Side-chain changes in a minibinder against a Chitinophagaceae adhesin

The target is an adhesin from the bacterial family Chitinophagaceae, and the sequence used here may be a single domain of it. The site is a patch of strands and loops where exposed isoleucines and aromatic rings lie among polar and charged side chains.

Target sequence: MKHITVLLILCMLSCFTHAQKIIEKSLAFAPGKFIKLNIQIADSIRIVTWNKSEVSVKASVDINDNKNNDIYLTDFNDAGNTITVDAKFEDNKKRKDTCNCCNYRSKIYWDIYIPEQSSFAVETINGDIIIEGNTKDVKAHTISGFIDMGLAASRKTDLKMSTISGTIYTDVAINGNGKSRGGNSVTAVFNGGGEAVNLETISGNIYLRKE

Starting binder, 69 residues in three helices: MSYNELVEGVKKLLKINKKRYYEQKGGDASEDTEKRFDRLEKALDEGTLEYSDLEKIYERMDRAYKAFQ

Structure prediction before any mutation:
């Protein structure tokens, strides 16, 4: 009777517990390396600079109350002079008979730390992109979601920002103004230029914040 | 909304945004942007988007469209 009771309790505990999937990776970084982030789907992707010579990538994944976390596939590659992060959902054809794709719910958050003065590109289909700190060349592109980037006033920047169905908001002085609503396309050169910042969404706002 | 209604809604909004994009860019259309359009269109046609992701795409695109008006 005691062994049956313990077995039943263990079975019940297993039935009630599903943990989120934590994906963590650290990659060594040397000056002049490029970082490429191909994250097709996420709720948000936060990219922050830090004072370390490594790239730290963390993603938290909760799909269908943690019952289906393994369908979110990630790949990390460090070849040549490029660190590449790829993330996408598993091919839906494998799940066709057992998956009614209409019922899955996902919560997927990326926190990515990169060395100061790193150049990177982040591209997504759906996701909000948040960029903070002392970056170098930046390309951030999404179709669905906002882009929010902090920019130091002293930075030597060649800036391009565009959206199709959204608005550009900035408190960085572009024409001597402290704040502006920049319509849906802005090109500017700050402090003589030199470092490219290219921000593009299709359906979403772009926020350029003074840091 | 059903999955298929969301697919059709996103397709309509994407068509509007593509038309606006090419009208704005003319001959200066970006290959990178065209690849992103193609990836989304393929995912819609093949039904490979999860419901919640498709719903978020629709809501973001619909909100932006209504505000842009």
């Amino acid at each position: 009777m005691k062994h049956i009771t313990v077995l039943l309790i263990l079975c019940m505990l297993s039935c009630f517990t599903h943990a989120q999937k934590i994906i963590e990776k650290s990659l060594a970084f040397a000056p002049g390396k490029f970082i490429k982030l191909n994250i097709q789907i996420a709720d948000s992707i936060r990219i922050v600079t830090w004072n370390k010579s490594e790239v730290s990538v963390k993603a938290s994944v909760d799909i269908n109350d943690n019952k289906n976390n393994d369908i979110y596939l990630t790949d990390f590659n460090d070849a040549g002079n490029t660190i590449t992060v790829d993330a996408k959902f598993e091919d839906n054809k494998k799940r066709k008979d057992t998956c009614n794709c209409c019922n899955y719910r996902s919560k997927i958050y990326w926190d990515i730390y990169i060395p100061e003065q790193s150049s990177f590109a982040v591209e997504t289909i759906n996701g909000d992109i948040i960029i903070e700190g002392n970056t170098k060349d930046v390309k951030a592109h999404t179709i669905s979601g906002f882009i929010d980037m902090g920019l130091a006033a002293s930075r030597k920047t060649d800036l391009k920002m565009s959206t199709i169905s959204g608005t550009i908001y900035t408190d960085v002085a572009i024409n001597g103004n402290g704040k502006s609503r920049g319509g849906n396309s802005v090109t500017a050169v700050f402090n003589g230029g030199g470092e490219a910042v290219n921000l593009e969404t299709i359906s979403g706002n772009i926020y350029l914040r003074k840091e | 909304m059903s999955y298929n209604e969301l697919v059709e809604g996103v397709k309509k909004l994407l068509k509007i945004n593509k038309k606006r994009y090419y009208e704005q860019k003319g001959g200066d259309a970006s290959e990178d942007t065209e690849k992103r359009f193609d990836r989304l269109e393929k995912a819609l046609d093949e039904g490979t988007l999860e419901y919640s992701d498709l719903e978020k795409i629709y809501e973001r695109m619909d909100r932006a469209y209504k505000a842009f008006q």

None of these binders has been made or assayed, so all structures and outcomes are computed predictions. Each variant is built from the best design so far, called the parent, and is compared with it.

Is binding predicted to be impaired by D32Y/S52Q? Yes, it is impaired. In the parent, Ser52 on helix 3 pairs its backbone with that of target Tyr104, rests against Arg105 and hydrogen-bonds to Ser106. Binder Asp32, on helix 2, forms a salt bridge with target Lys139 but lies near the like charge of Glu123. The variant cannot be placed reliably on the target, so its contacts are unknown. Glutamine may be too long for the serine's niche, and tyrosine cannot keep the salt bridge, so either change could be responsible.

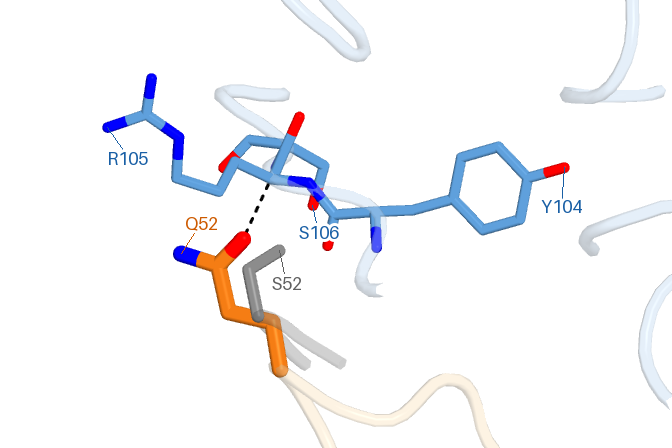
S52Q beside target Tyr104, Arg105 and Ser106, with the old side chain in gray, the new one in orange and target residues in blue. Throughout, dashed lines are the polar contacts of just the one model drawn; the text counts only contacts that most of the models share.

Does Y21V make the modelled association less stable? Yes, much less stable. Binder Tyr21 on helix 1 leans against target Ile164, and with valine there the model finds no dependable binding arrangement. A likely reading is that this short, branched side chain cannot replace the reach and broad surface of an aromatic ring.

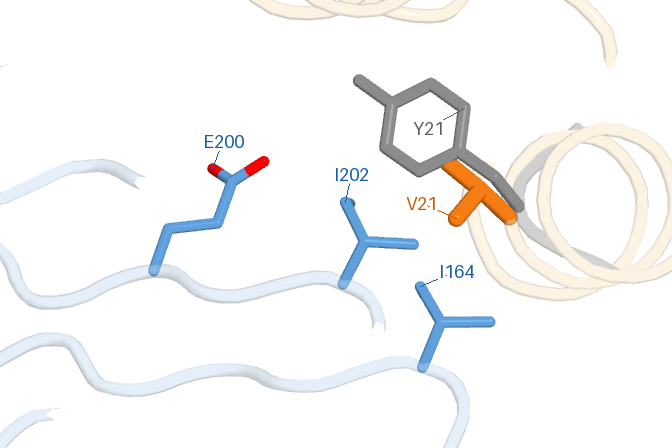
Y21V overlaid on the parent's pose, with target Ile164, Glu200 and Ile202.

Could you tell me whether E50W/R60L improves the predicted affinity? No, it drops sharply. The parent's Glu50, in the loop before helix 3, lies against target Ile71, Phe89 and Tyr104. Its Arg60, on helix 3, hydrogen-bonds to target Asn126 and pairs with Asp128. Leucine can make neither polar interaction, and tryptophan may crowd its neighbors, but the variant's placement is too uncertain to test either idea.

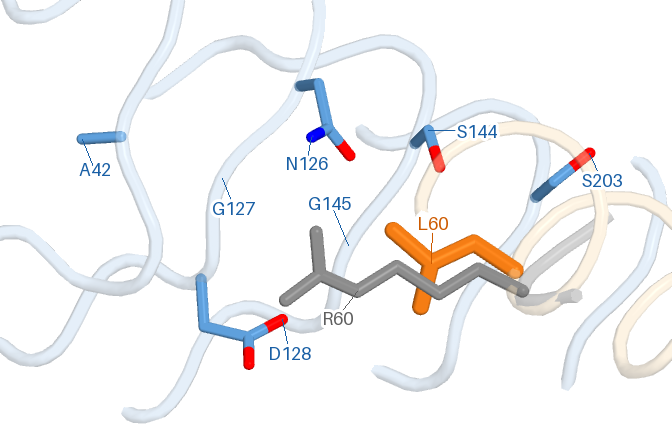
R60L overlaid on the parent's pose, near target Asn126, Asp128 and Ser144.

Is the R36Q variant expected to bind more tightly than the parent? No, binding is essentially unchanged. Binder Arg36 on helix 2 touches target His141 and Ile143, hydrogen-bonds to His141 and forms a salt bridge with Glu200. Glutamine gives up the bridge, stays against Ile143 and hydrogen-bonds to the target backbone at Thr124 and His141. The positive charge therefore seems replaceable. The starting design remains the parent.

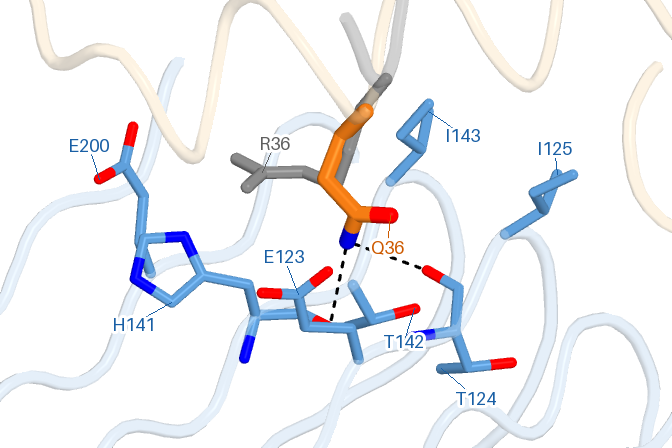
R36Q with target Thr124, His141, Ile143 and Glu200.

Would you say R36L is a favorable change for predicted binding? Yes, strongly favorable, and this variant becomes the parent. Leucine loses the arginine's polar bonds but settles across target Glu123, Thr124, Ile125, His141, Thr142 and Ile143. Even the polar members of this patch offer carbon surface, which a compact hydrophobic side chain probably covers better than arginine or glutamine does. Binder Tyr21 also gains contact with target Ile202 and a hydrogen bond to Glu200, although some hydrogen bonds elsewhere disappear.

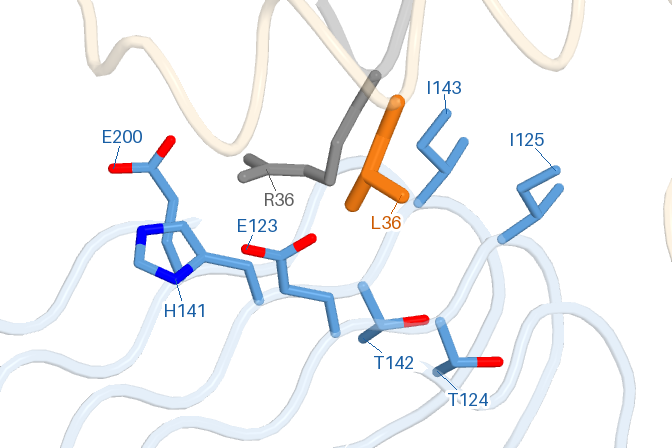
R36L among target Glu123, Thr124, Ile125, His141, Thr142 and Ile143.

Does T33S/K56Y impair binding in the model? Yes, severely. Serine at binder position 33, on helix 2, keeps the threonine's hydrogen bond to target Glu200. On helix 3, binder Lys56 has a salt bridge with target Asp43 and a hydrogen bond to the Ser106 backbone, whereas tyrosine only rests on target Asn126. Binder Tyr21 also lets go of target Glu200 and Ile202. The lost charge pair is a plausible cause, but its effect cannot be separated from that of T33S.

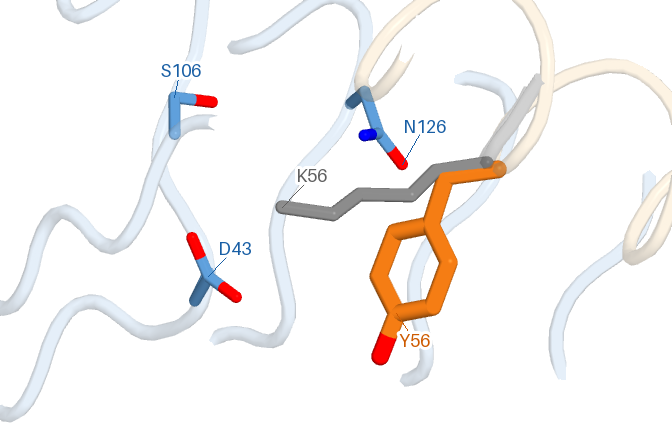
K56Y with target Asp43, Ser106 and Asn126.

Is the computed complex less stable with Y51R/R60M? Yes, far less stable. At the start of helix 3, this parent's Tyr51 lies against target Asn103, while arginine only grazes that loop. Methionine at binder position 60 touches target Ser144, Gly145 and Ser203, but forfeits the salt bridge to Asp128 and the hydrogen bonds to Asn126 and the Ser144 backbone. Together with E50W/R60L, this suggests that the charge of Arg60 is useful, though neither variant isolates it.

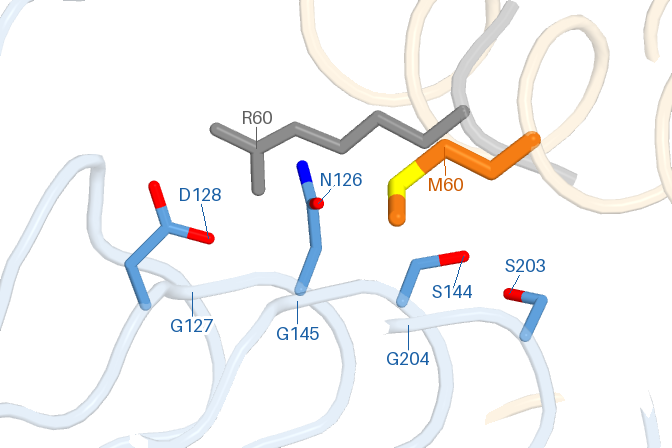
R60M with target Asn126, Asp128, Ser144, Gly145 and Ser203.

Can you tell whether N17K/F37Y raises the expected affinity? No, it falls steeply. The parent's Asn17, on helix 1, hydrogen-bonds to target Ser165 and Ser203, and its Phe37, on helix 2, sits against target Ile143 and Ile202. No trustworthy pose emerges for the variant. Lysine may overshoot the serines, or the tyrosine hydroxyl may be poorly accommodated between the isoleucines.

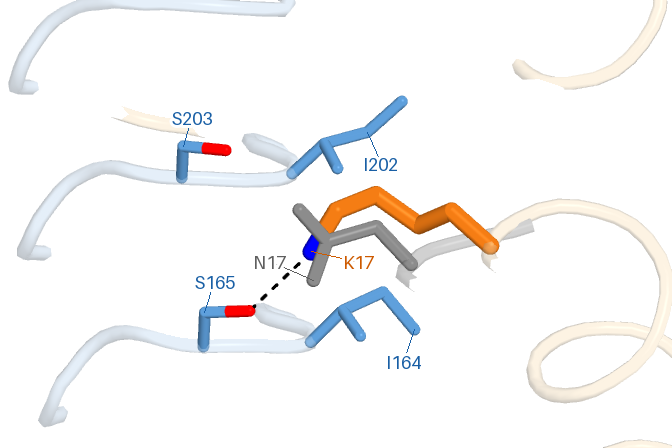
N17K near target Ile164, Ser165, Ile202 and Ser203.

Compared with the parent, is the E50K variant predicted to hold the target more tightly? No, it binds about equally well. Lysine in the binder's loop meets the same target residues as glutamate does, Ile71, Phe89 and Tyr104. Since reversing the charge matters so little, this patch probably uses the carbon stem that both side chains share. The change is not carried forward.

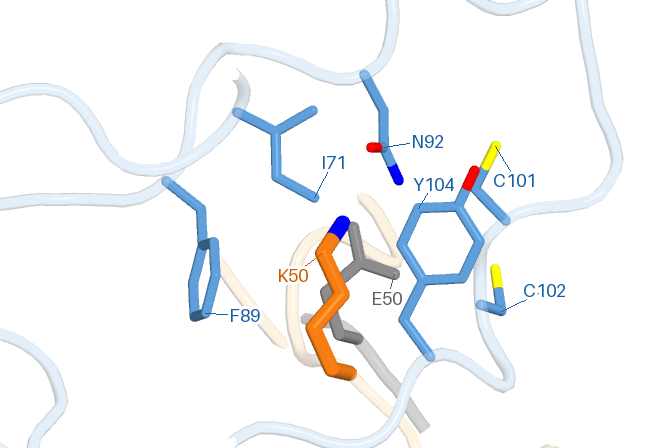
E50K beside target Ile71, Phe89 and Tyr104.

Could you say whether R20V/Y21V is favorable for modelled binding? No, it is very unfavorable. Both new valines on helix 1 still touch target Ile164, but binder position 21 no longer reaches target Glu200 or Ile202. Nearby, binder Asn17 and Gln24 lose hydrogen bonds to target Ser165 and the Thr163 backbone, respectively. Y21V alone is already very damaging in the starting design, so the missing ring may account for much of this result.

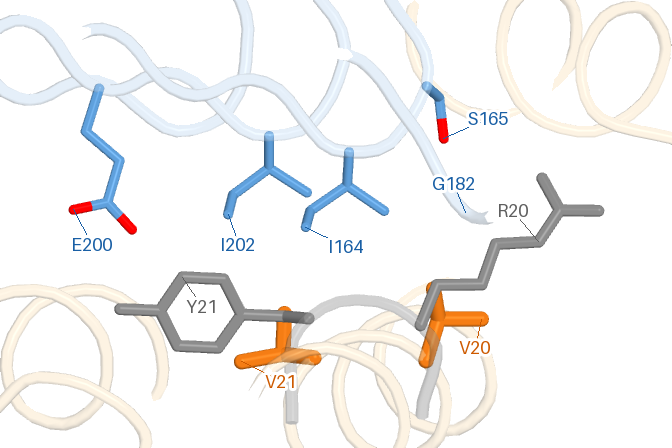
R20V/Y21V with target Ile164, Ser165, Glu200 and Ile202.

Is predicted binding impaired by K25R? Yes, greatly. In the parent, Lys25 on helix 1 hydrogen-bonds to target Ser162 and pairs with Glu200. Arginine retains the salt bridge but loses the serine. Hydrogen bonds from binder Gln24 to the target Thr163 backbone and from binder Ser30 to target His141 also vanish. The broader tip of arginine apparently disturbs this polar network even though the charge is conserved.

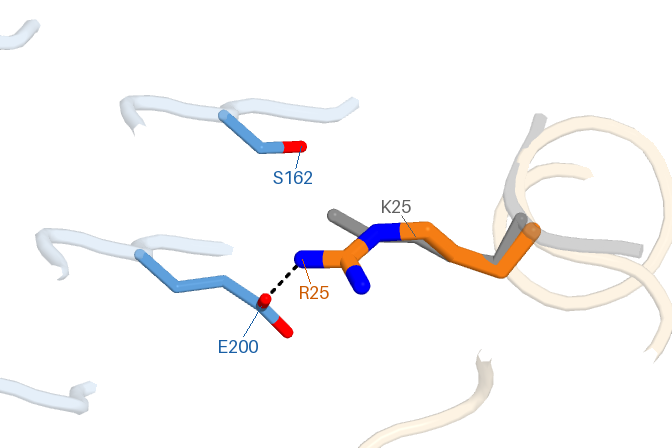
K25R with target Ser162 and Glu200.

Does T33R destabilize the modelled association? Yes, by a wide margin. Binder Thr33 hydrogen-bonds to target Glu200, while arginine forms a salt bridge there, touches Ile202 and bonds to the Thr201 backbone. These contacts look attractive, but binder Tyr21 loses its hold on target Glu200 and Ile202. The long arginine may be competing with the ring for the same surface.

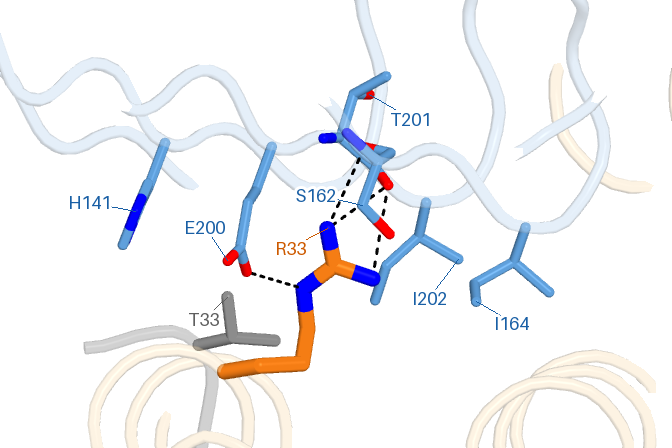
T33R near target Glu200, Thr201 and Ile202.

Would you tell me whether E50L improves the computed affinity? Yes, it improves, and the change joins R36L in the parent. Leucine in the binder's loop no longer touches target Ile71 as glutamate does, but stays against Phe89 and Tyr104. These rings plausibly prefer a wholly nonpolar partner to one ending in either charge. Binder Ile57 gains contact with target Ser144, but it does so with E50K too, making that a less likely explanation.

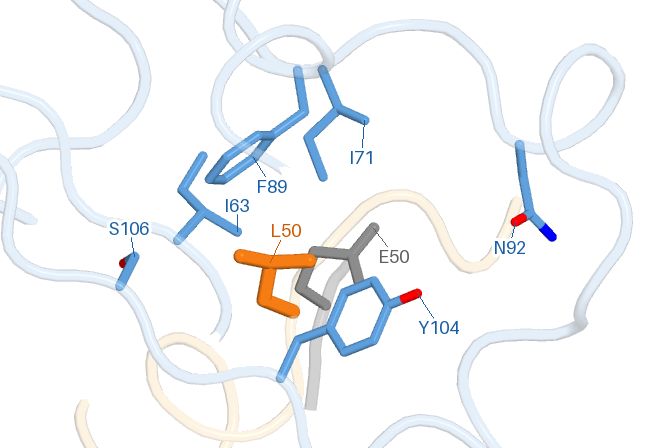
E50L beside target Ile71, Phe89 and Tyr104.

Does the R20H/L49A variant bind more tightly than the parent in the model? No, binding is weaker. Binder Arg20 on helix 1 lies along target Ile164, which histidine hardly reaches. In the binder's loop, Leu49 covers target Ile41, while alanine leaves it and merely brushes Cys101. Each change withdraws a side chain from an isoleucine, so both may contribute.

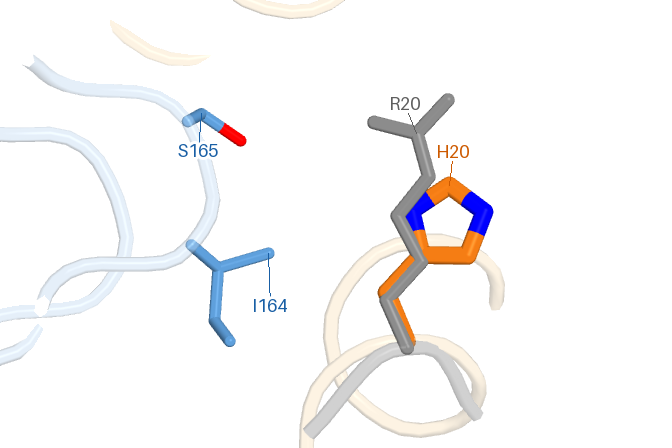
R20H with target Ile164 and Ser165.

May I ask whether Q24M/L36P is predicted to favor binding? No, it is highly unfavorable. Methionine at binder position 24, on helix 1, touches target Ile164 just as glutamine does. Proline at binder position 36 keeps only target Ile143 from the leucine's broad patch, and binder Tyr21 parts from target Glu200 and Ile202. Proline also lacks the backbone NH that a helix relies on, so it is the likelier culprit, although it is not tested alone.

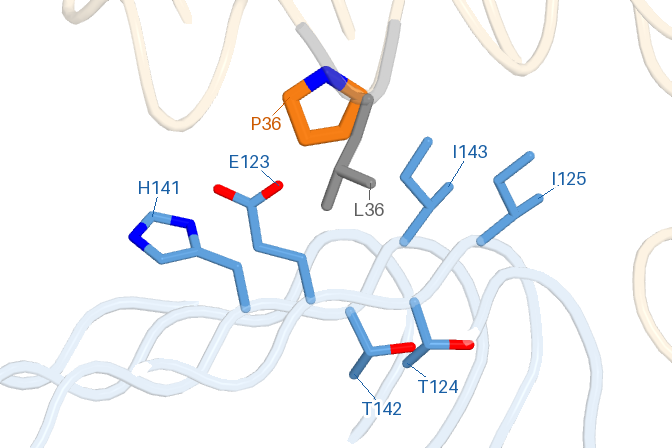
L36P with target Glu123, Thr124, His141, Thr142 and Ile143.

Is binding expected to suffer from D32S/R39L? Not at all; it is enhanced, and both helix 2 changes pass into the parent. Binder Ser32 gives up the aspartate's salt bridge with target Lys139, but replaces a like-charge encounter with Glu123 by a hydrogen bond. Binder Leu39 rests on target Gln40, whereas arginine pairs with Glu123 and touches Ile125. Relief of repulsion may explain the gain, as may the new packing, and neither change can take sole credit. Removing the charge is no guarantee, since D32Y/S52Q removes it too.

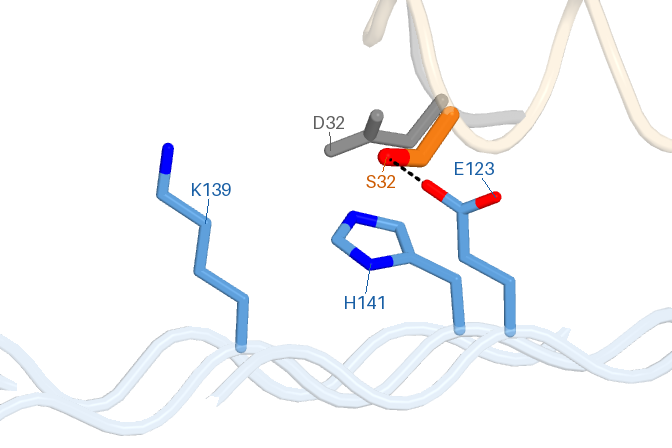
D32S with target Glu123, Lys139 and His141.

Does Y21F make the predicted complex less stable? No, stability is about the same, and the parent keeps tyrosine. Phenylalanine loses the contact and hydrogen bond with target Glu200 but still spans Ile164 and Ile202, while binder Ser30 shifts its hydrogen bond from target His141 to Glu200. Set beside the valine variants, this suggests that the ring matters much more than its hydroxyl.

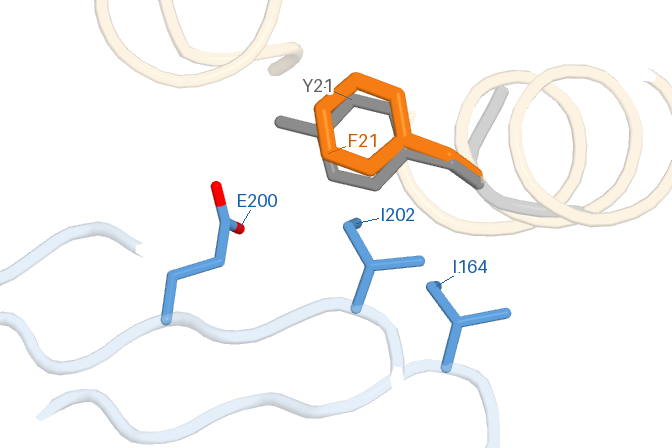
Y21F with target Ile164, Glu200 and Ile202.

Is the L36F variant computed to bind more tightly than the parent? No, binding is much weaker. Phenylalanine keeps the leucine's contacts with target Glu123, Thr124, Ile125 and Ile143 but loses His141 and Thr142. Surrounding hydrogen bonds rearrange, with binder Ser30 leaving target His141 and binder Thr33 taking it up. Being hydrophobic seems insufficient here, and the large, flat ring probably fits the patch less well than leucine.

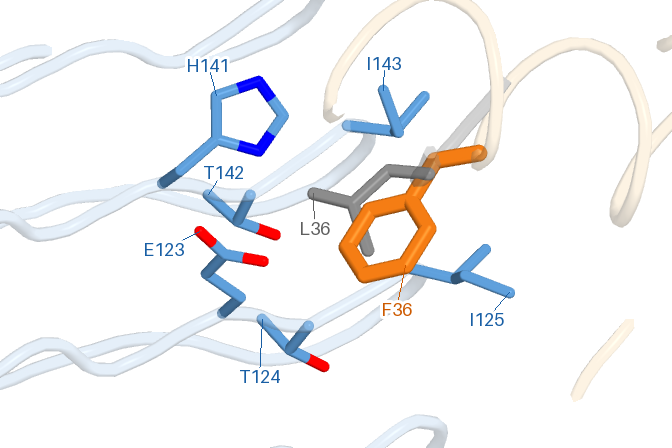
L36F among target Glu123, Thr124, Ile125, His141, Thr142 and Ile143.

The best design overall carries D32S/R36L/R39L/E50L. It is predicted to bind far better than the starting binder, and its interface is modelled with confidence.

Final sequence: MSYNELVEGVKKLLKINKKRYYEQKGGDASESTEKLFDLLEKALDEGTLLYSDLEKIYERMDRAYKAFQ

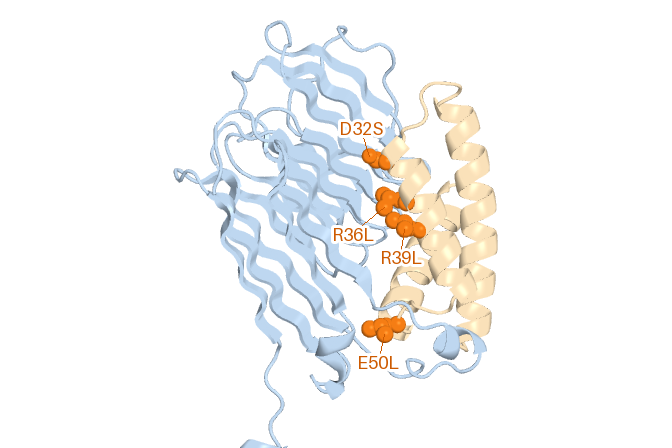
The whole final complex, with the target in pale blue, the binder in pale orange and side chains that differ from the start as orange spheres.

For this target, the predictions favor nonpolar side chains shaped to fit their patches. The clearest cases are leucine at binder position 36, across the surface around target Ile125 and Ile143, and an aromatic ring at binder position 21, against target Ile164 and Ile202. Leucine at binder position 50 adds a smaller benefit beside target Phe89 and Tyr104, and binder Ser32 and Leu39 are favored as a pair.

Around target Glu200, the predictions prefer binder Lys25 and Thr33 to arginine at either position. Paired changes give less direct support for keeping binder Lys56 and Arg60 opposite target Asp43 and Asp128, small hydrogen-bonding residues at binder positions 17 and 52, and the packing of binder Phe37, Leu49 and Tyr51. The changes to avoid in the binder are valine at 21, phenylalanine and probably proline at 36, and larger side chains that add contacts of their own while displacing those of their neighbors.